# Redesigning a Nanobody Against VirB7, Swap by Swap

The target was a putative VirB7 lipoprotein from a bacterial type IV secretion system, possibly only one domain of it.

Target sequence: MKKILMYLVATIALAGCATRQISADQAQPVPTDRVFAFNTAGDGASGQLVVTRDVGAVGGACPLALYIDGTLAAHLRRGESVTLTVPAGSRIVSASFAGKGLCKWGDESAHRREISHMVTAGNKTSIRLALAHDGLIQVSPTAF

The binder was a nanobody, a single antibody domain that reaches its target mostly through three loops, CDR1 to CDR3.

Starting binder sequence: EVQLVESGGGLVQAGGSLRLSCVASGINIEGYLMAWYRQPPGNERDWVATIASSRTYYADSVKGRFTVSRDNAKNTLYLQMNSLEPEDTATYYCWDFANDIWGQGTLVTVSS

Computed backbone of the complex, before any changes:
């Protein structure tokens, strides 16, 4: 009984995110030289997408590349946030490790994580980027 | 305090094999993203191999010759190096992605 409980506790400890969420208001803005697209409205209906990367030490040496429908939008370091103007509708929001220097391990596309996210015209929605100790990137909607 | 200590380097003839170890303390490395890098003499540190959970990744120059693994009971990361070539001569480092911690390195010299 004690051995089974110890194994279960160890297994559960490996499942969680290792970084801590902050609100976009508490984050530093991504500098303009690291915002590559979606910084101005195009033609047609659009909404705002706020993407905020967690704080914390885990993976701090590696920027995350953010993509909207496969287009590179920004590079986010820990504790940064960017507000994008994105076409309304169902968008694919994805992140991967930016592939230079220290973080040049494997094919960037092999580590990509992505979700489908609804952008509503005239509205603001928020996405959280988090990291686990095993290098898994989490891309998720958030109220913050 | 997280610490990584590499060992197992040495002089080996081309075509030979060597197994490097990286003993971790201050963390349990089970499931963590861990990697091997190498720094050839007079050159920059280059990526070699990565293990994350059950996934492994290799630089093109070492695929099929090198294998990264870990022994969770010993809290130890391994790099098995086979069919060694003189171009594999370097100081080999292990890296903890989560904490951005490096070992001090172990020298591998491959002679003709």
């Amino acid at each position: 009984m004690k051995k089974i409980l110890m194994y279960l506790v160890a297994t559960i400890a490996l499942a969680g995110c290792a970084t801590r969420q902050i609100s976009a208001d508490q984050a530093q803005p991504v500098p303009t030289d690291r915002v590559f697209a979606f910084n101005t409205a195009g033609d047609g209906a659009s909404g705002q997408l706020v993407v905020t990367r967690d704080v914390g030490a885990v993976g701090g040496a590696c920027p995350l590349a953010l993509y909207i429908d496969g287009t590179l939008a920004a590079h986010l370091r820990r504790g940064e946030s960017v507000t994008l103007t994105v076409p309304a509708g169902s968008r694919i929001v994805s992140a991967s490790f930016a592939g230079k220097g220290l973080c040049k391990w494997g094919d960037e596309s092999a580590h990509r994580r992505e979700i489908s996210h609804m952008v509503t015209a005239g509205n603001k929605t928020s996405i959280r980027l988090a990291l686990a100790h095993d290098g898994l990137i989490q891309v998720s909607p958030t109220a913050f | 305090e997280v610490q990584l200590v590499e060992s197992g380097g040495g002089l080996v003839q081309a075509g030979g094999s060597l197994r490097l170890s990286c003993v971790a303390s201050g963390i349990n490395i089970e499931g963590y993203l861990m990697a091997w890098y190498r720094q050839p003499p007079g050159n920059e540190r280059d990526w070699v191999a990565t293990i994350a959970s059950s996934r492994t990744y290799y630089a093109d120059s070492v695929k099929g010759r090198f294998t990264v693994s870990r022994d969770n009971a010993k809290n130890t990361l391994y790099l098995q190096m086979n069919s060694l070539e003189p171009e594999d001569t370097a100081t080999y480092y292990c890296w903890d992605f989560a904490n951005d911690i490096w070992g001090q390195g172990t020298l591998v010299t491959v002679s003709s």

Residues were numbered sequentially along each chain. The structures and the binding outcomes here were all computed, not measured, so every effect is a prediction.

## The site

The starting nanobody was modelled against a mostly nonpolar surface. The target's W105 stood near the middle, with L102 and G106 close by. Around it lay H133, D134 and G135, a loop containing V58, G59 and A61, and the target's own F97.

From CDR1, the binder's Y32 rested against H133, while L33 touched W105 and paired backbone to backbone with H133. From CDR3, the binder's F97 met G59, G135 and the target's F97. Binder position 99, also in CDR3, held an asparagine with no lasting contact.

## N99Y

The first swap put tyrosine at that idle CDR3 position. The N99Y variant bound the target better, probably, according to the model, and became the working design. Y99 lay against the target's A57, V58 and H133, and hydrogen-bonded to H133. The likely reason is size and aromaticity: tyrosine offered a broad surface where asparagine had offered little.

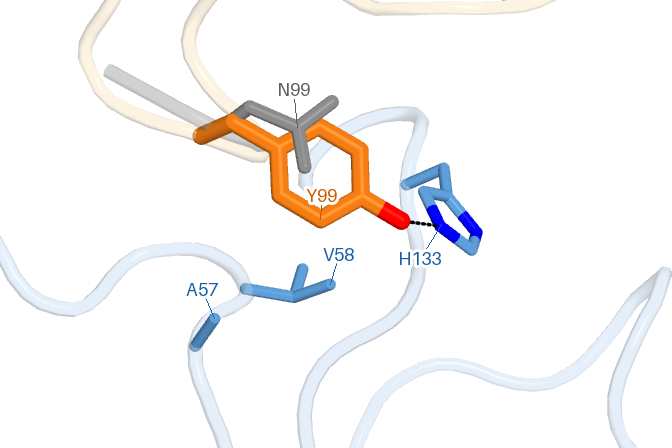
Close-up of N99Y, with the old side chain in gray, the new one in orange and the target's A57, V58 and H133 in blue. Throughout, dashed lines are the polar contacts of just the one model drawn; the text counts only contacts that most of the models share.

## L33K + F97Y + Y99V

Next came three swaps together: lysine in CDR1, and tyrosine and valine in CDR3. In the L33K + F97Y + Y99V variant, the predicted interaction with the target was greatly weakened, so the working design stayed. L33 had touched W105 and D134, F97 had sat among G59, C62, G135 and the target's F97, and Y99 had held H133. The model found no reliable placement for the variant, leaving no new contacts to compare. A charged lysine probably suited the nonpolar surroundings poorly, but the three effects could not be separated.

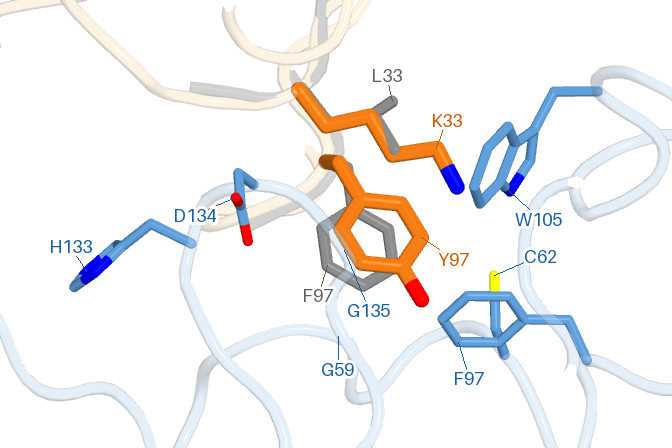
Close-up of L33K and F97Y, with the variant laid onto the earlier design's pose, near the target's W105, H133 and the target's F97.

## F97Q

Here binder F97 was swapped alone, for glutamine. Predicted binding strength for the F97Q variant seemed far lower than for the running best, and the swap was dropped. The phenylalanine had been in contact with G59, C62, G135 and the target's F97; with glutamine, no dependable pose emerged. Trading an aromatic ring for a polar amide probably cost the binder its fit to a largely nonpolar patch. This time, no other swap could share the blame.

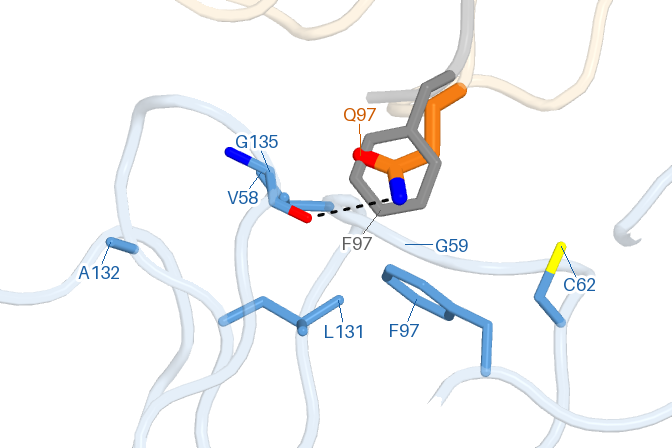
Close-up of F97Q, with the target's G59, C62, F97 and L131 among the residues drawn.

## Y32V + Y57R + Y99Q

This variant changed one residue in each CDR. The Y32V + Y57R + Y99Q variant showed reduced predicted binding to the target, so nothing was carried forward. Y32 had touched and hydrogen-bonded to H133, but V32 only grazed it. Y57 had rested against A110; R57 moved to D107 instead. Q99 kept just a slight touch on A57. The binder's R55 also lost a salt bridge with D134. Smaller or less aromatic side chains at 32 and 99 probably gave up useful surface, though the trio hides each swap's share.

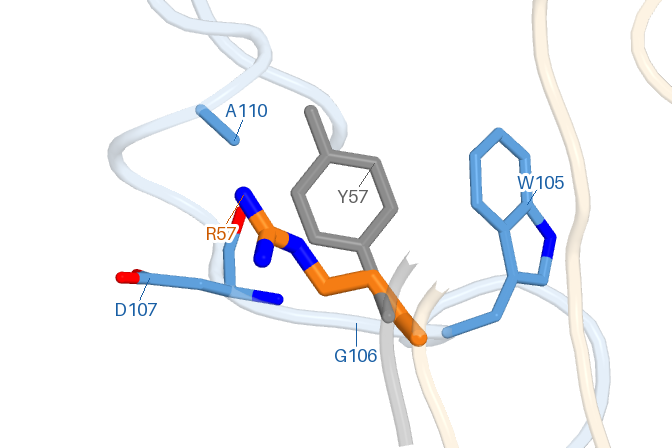
Close-up of Y57R, with the target's W105, G106, D107 and A110 drawn.

## T50N + D100N

Two swaps to asparagine followed, one in CDR2 and one in CDR3. According to the prediction, the T50N + D100N variant bound the target better than the running best, and both swaps were kept. N50 still met W105, and N100 still met A61, just as their predecessors had. Elsewhere, Y37 gained a hydrogen bond to W105 and F97 gained contact with it, while S53 lost its hydrogen bond to D134. D100N also removed a negative charge beside a nonpolar residue, which may have helped. The pair was never split, so neither swap can claim the gain.

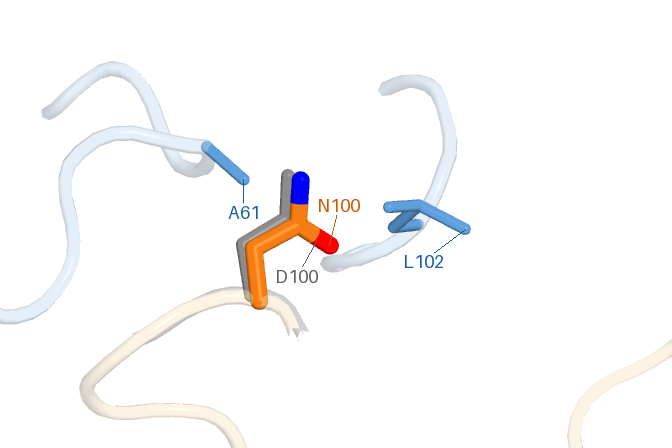
Close-up of D100N, with the target's A61 and L102 drawn.

## W95S + F97L

Both of these swaps fell in CDR3. The W95S + F97L variant bound the target much worse, probably, in the model's ranking, and the working design was retained. W95 had covered L102 and W105. F97 had touched G59, C62, W105, L131, G135 and the target's F97. The variant had no trustworthy pose. Both swaps removed aromatic bulk from a nonpolar region, a plausible cause, but their costs were not measured apart.

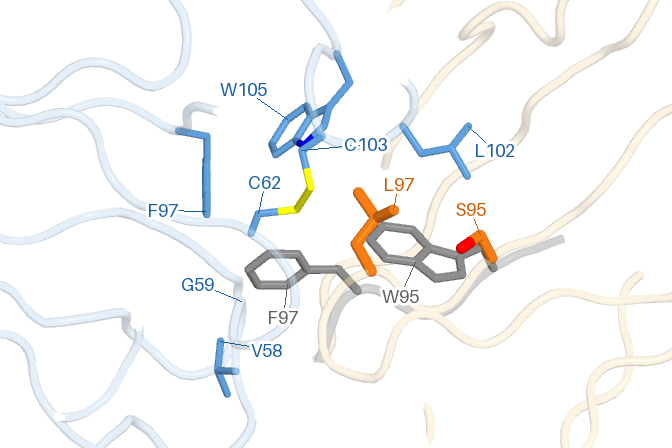
Close-up of W95S and F97L, with the target's L102, W105 and F97 among the residues drawn.

## G31V + N50F + Y57D

This variant carried one swap in CDR1 and two in CDR2. In the G31V + N50F + Y57D variant, the predicted interaction with the target was weakened, and the swaps were set aside. Some contacts grew: V31 paired through its backbone with D134, and F50 reached G106 and H111 as well as W105. But Y57 had rested against A110 and H111, whereas D57 instead hydrogen-bonded to the backbone of D107. Placing an acid near acidic D107 was probably unfavorable, though three swaps were in play.

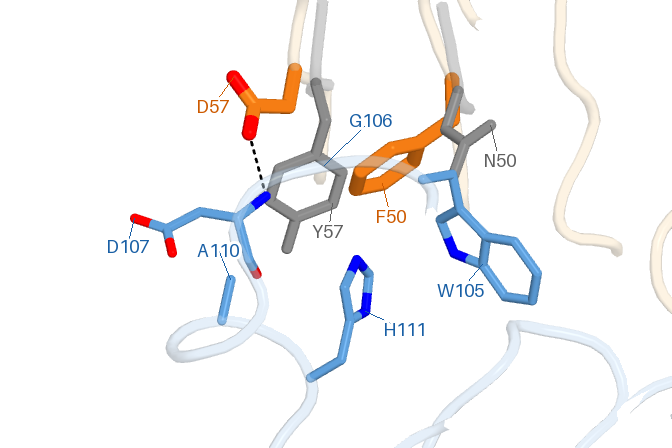
Close-up of N50F and Y57D, with the target's W105, D107, A110 and H111 among the residues drawn.

## Y57D

The CDR2 aspartate was then modelled by itself. Predicted binding strength for the Y57D variant seemed lower than for the running best, so Y57 stayed. The tyrosine's contacts with A110 and H111 disappeared, leaving D57 a faint touch on G106. Y37 also lost its hydrogen bond to W105. A short, charged side chain probably could not replace the tyrosine's broad ring, and here the loss belonged to this swap alone.

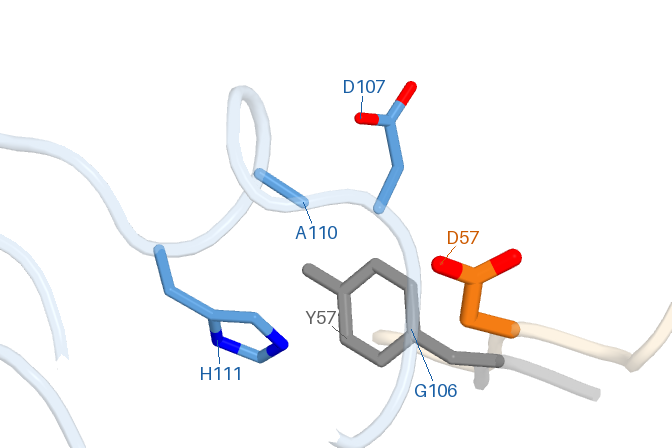
Close-up of Y57D, with the target's G106, D107, A110 and H111 drawn.

## G31H + Y32F + S53G

Three swaps came next, two in CDR1 and one in CDR2. The G31H + Y32F + S53G variant showed improved predicted binding to the target, and all three swaps entered the working design. The contacts do not readily explain why. F32 still lay against H133 but lacked the hydrogen bond that Y32 had made. H31 only brushed H133 and D134, and G53 made no lasting contact. The gain belongs to the trio as a whole.

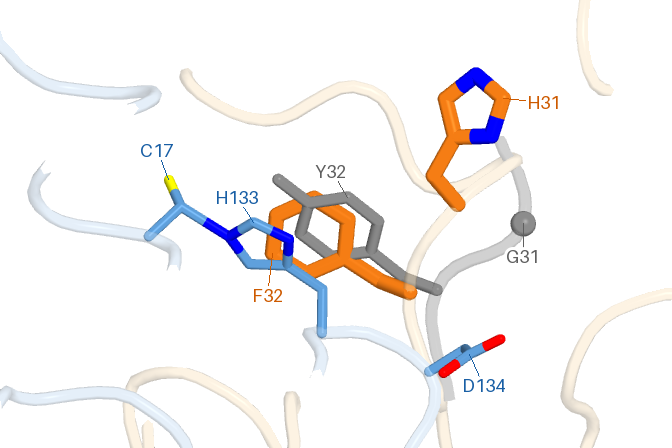
Close-up of G31H and Y32F, with the old binder laid onto the new pose near the target's C17, H133 and D134.

## Y99S

The CDR3 tyrosine was then swapped alone for serine. According to the prediction, the Y99S variant bound the target worse than the running best, so Y99 was retained. In the updated working design, Y99 touched C17, A57 and H133 and hydrogen-bonded to the backbone of C17. S99 held none of these, and F97 lost its contact with H133. Serine was probably too small to fill the tyrosine's place.

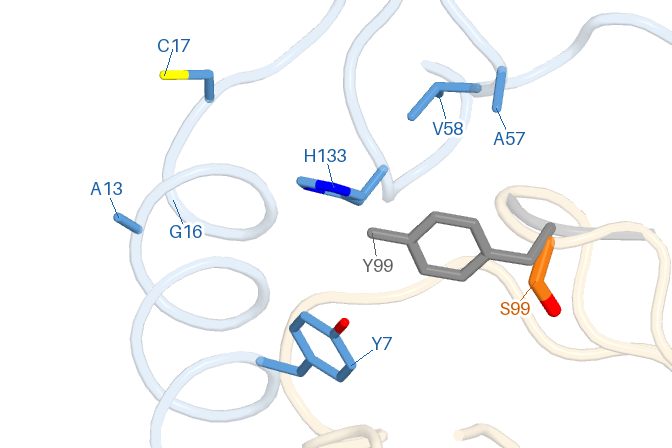
Close-up of Y99S, with the target's C17, A57 and H133 among the residues drawn.

## Y57D + F97L

This variant joined the CDR2 aspartate to leucine at CDR3 position 97. The Y57D + F97L variant bound the target much worse, probably, by the model's estimate, and neither swap was adopted. Y57 had rested against A110 and H111, while F97 had touched seven target residues, including W105, L131 and H133. No dependable pose remained. Y57D alone had already been unfavorable; leucine's lack of an aromatic ring may have deepened the loss.

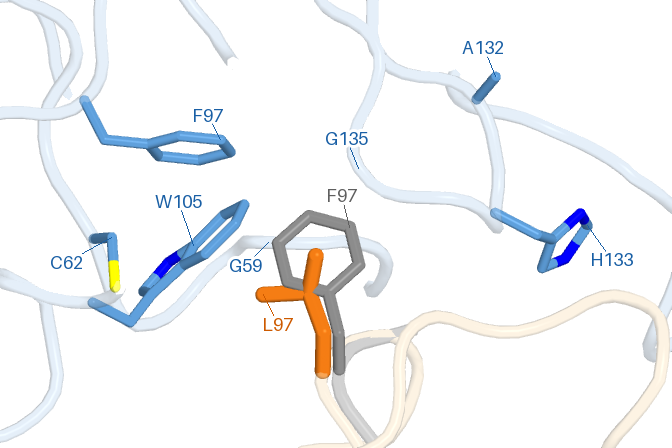
Close-up of F97L, with the target's C62, F97, W105 and H133 among the residues drawn.

## S54T

S54 sat in CDR2 without a lasting target contact, and here it became threonine. In the S54T variant, the predicted interaction with the target was preserved, at about the same level, and the working design was left unchanged. T54 made no lasting contact either. Y37 lost its touch on L102 and F97 its touch on H133, yet the ranking hardly moved. Adding one methyl group away from the target probably mattered little.

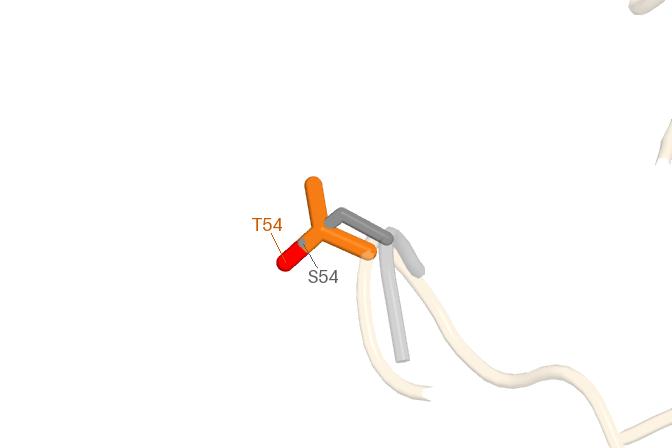
Close-up of S54T, with no target residue close enough to be drawn.

## F97S + I101V

Two CDR3 swaps were paired here. Predicted binding strength for the F97S + I101V variant seemed far lower than for the running best, and both were discarded. F97 had been in contact with G59, C62, W105 and the target's F97, among others; I101 had no lasting contact. The variant lacked a reliable pose. Losing the large aromatic side chain at 97 is the likelier cause, though I101V was not tested alone.

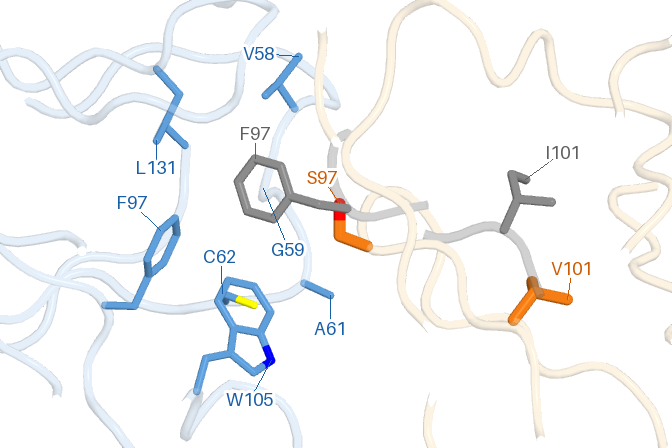
Close-up of F97S and I101V, with the target's A61, C62, F97 and W105 among the residues drawn.

## F32W + N50F + Y99L

This variant placed a different nonpolar residue in each CDR. The F32W + N50F + Y99L variant showed reduced predicted binding to the target, so the working design stood. W32 kept the contact with H133, and F50 added H111 to its contact with W105. L99, however, only skimmed A57, losing C17 and H133. Leucine lacks tyrosine's ring and hydroxyl, which may explain the loss, but the trio leaves that open.

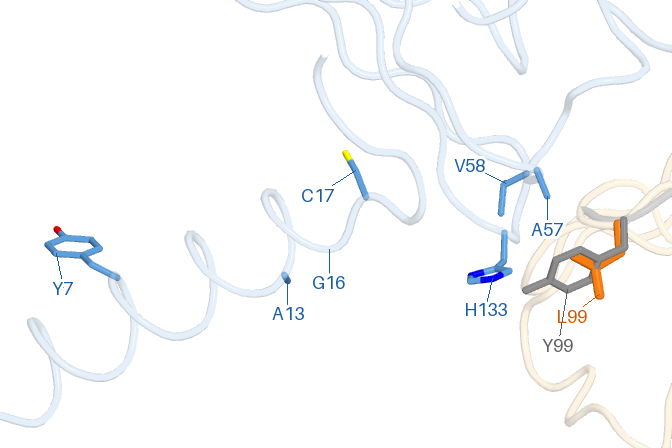
Close-up of Y99L, with the target's C17, A57 and H133 among the residues drawn.

## L33T + R55F

One CDR1 and one CDR2 swap were combined here. According to the prediction, the L33T + R55F variant bound the target far worse than the running best, and neither was kept. L33 had touched W105 and D134 and paired through its backbone with H133. R55 had sat near R113, a residue of like charge. The model gave no trustworthy pose. Threonine's smaller, more polar side chain probably suited W105 less well, but R55F may have contributed.

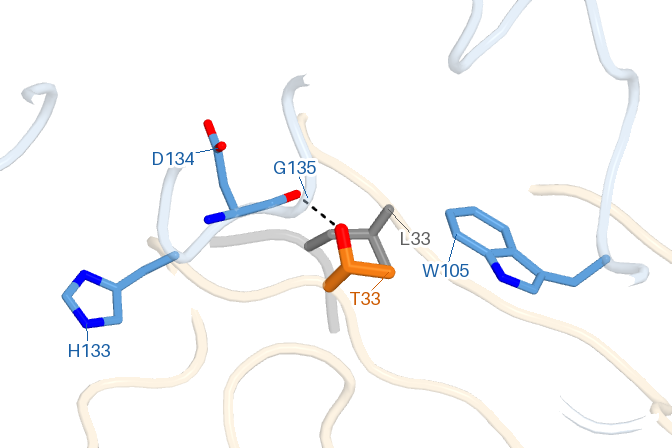
Close-up of L33T, with the target's W105, H133, D134 and G135 drawn.

## F32Y + Y99H

This pair returned tyrosine to position 32 and put histidine at 99. The F32Y + Y99H variant bound the target much worse, probably, in the computed ranking, so both swaps were rejected. Y32 still rested against H133. H99 kept no lasting contact, giving up C17, A57 and H133, and N100 lost its touch on A61. Histidine's smaller ring probably could not replace tyrosine's reach, though F32Y may have shared in the drop.

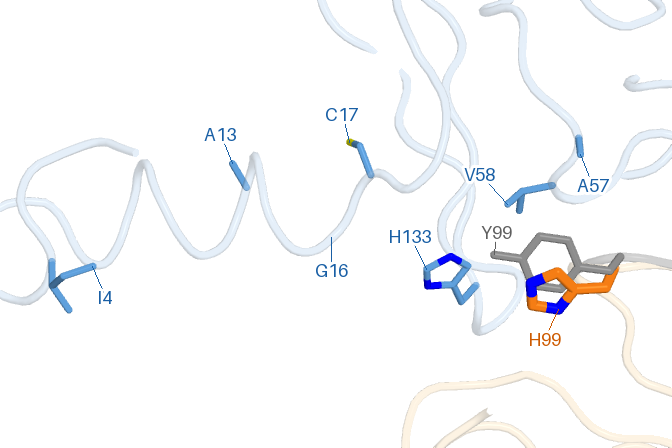
Close-up of Y99H, with the target's C17, A57 and H133 among the residues drawn.

## The best design

The best design was therefore the one set by G31H + Y32F + S53G, which also carried N99Y and T50N + D100N. It was predicted to bind far better than the start.

Best binder sequence: EVQLVESGGGLVQAGGSLRLSCVASGINIEHFLMAWYRQPPGNERDWVANIAGSRTYYADSVKGRFTVSRDNAKNTLYLQMNSLEPEDTATYYCWDFAYNIWGQGTLVTVSS

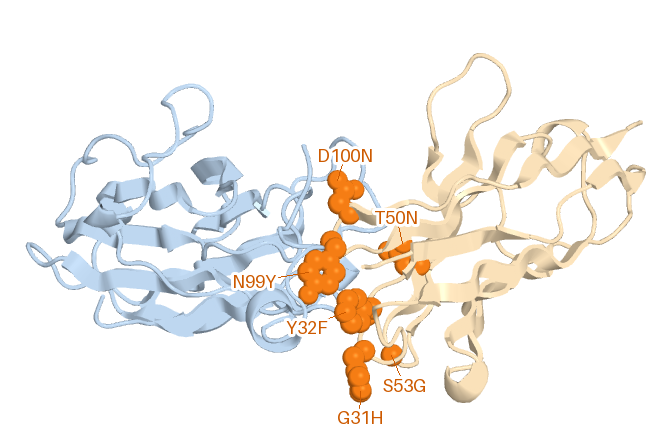
The whole final complex, with the target in pale blue, the binder in pale orange and the side chains that differ from the start as orange spheres.

## What this target wants from a binder

The predictions favor a binder that keeps broad aromatic side chains on this surface. Phenylalanine at 97 was the clearest case: glutamine alone was very costly, and every variant with tyrosine, leucine or serine there also fell sharply, though always alongside other swaps. At 99, tyrosine was favored for its contacts with C17, A57 and H133. Serine alone weakened binding, and valine, glutamine, leucine and histidine appeared only in combinations that did worse.

At 57, tyrosine was favored beside A110 and H111. Aspartate alone was unfavorable, and arginine was seen only in a weaker trio. Leucine at 33 and tryptophan at 95 look worth keeping near W105, but their replacements were never isolated.

The evidence is softer elsewhere. Asparagine at 50 and 100 arrived as a favorable pair, and phenylalanine at 32 within a favorable trio. Extra contacts from phenylalanine at 50 did not bring a better variant. Position 54 tolerated threonine. On balance, the predictions advise against small, polar or charged replacements at 97, 99 and 57, and against counting contacts as if each one guaranteed tighter binding.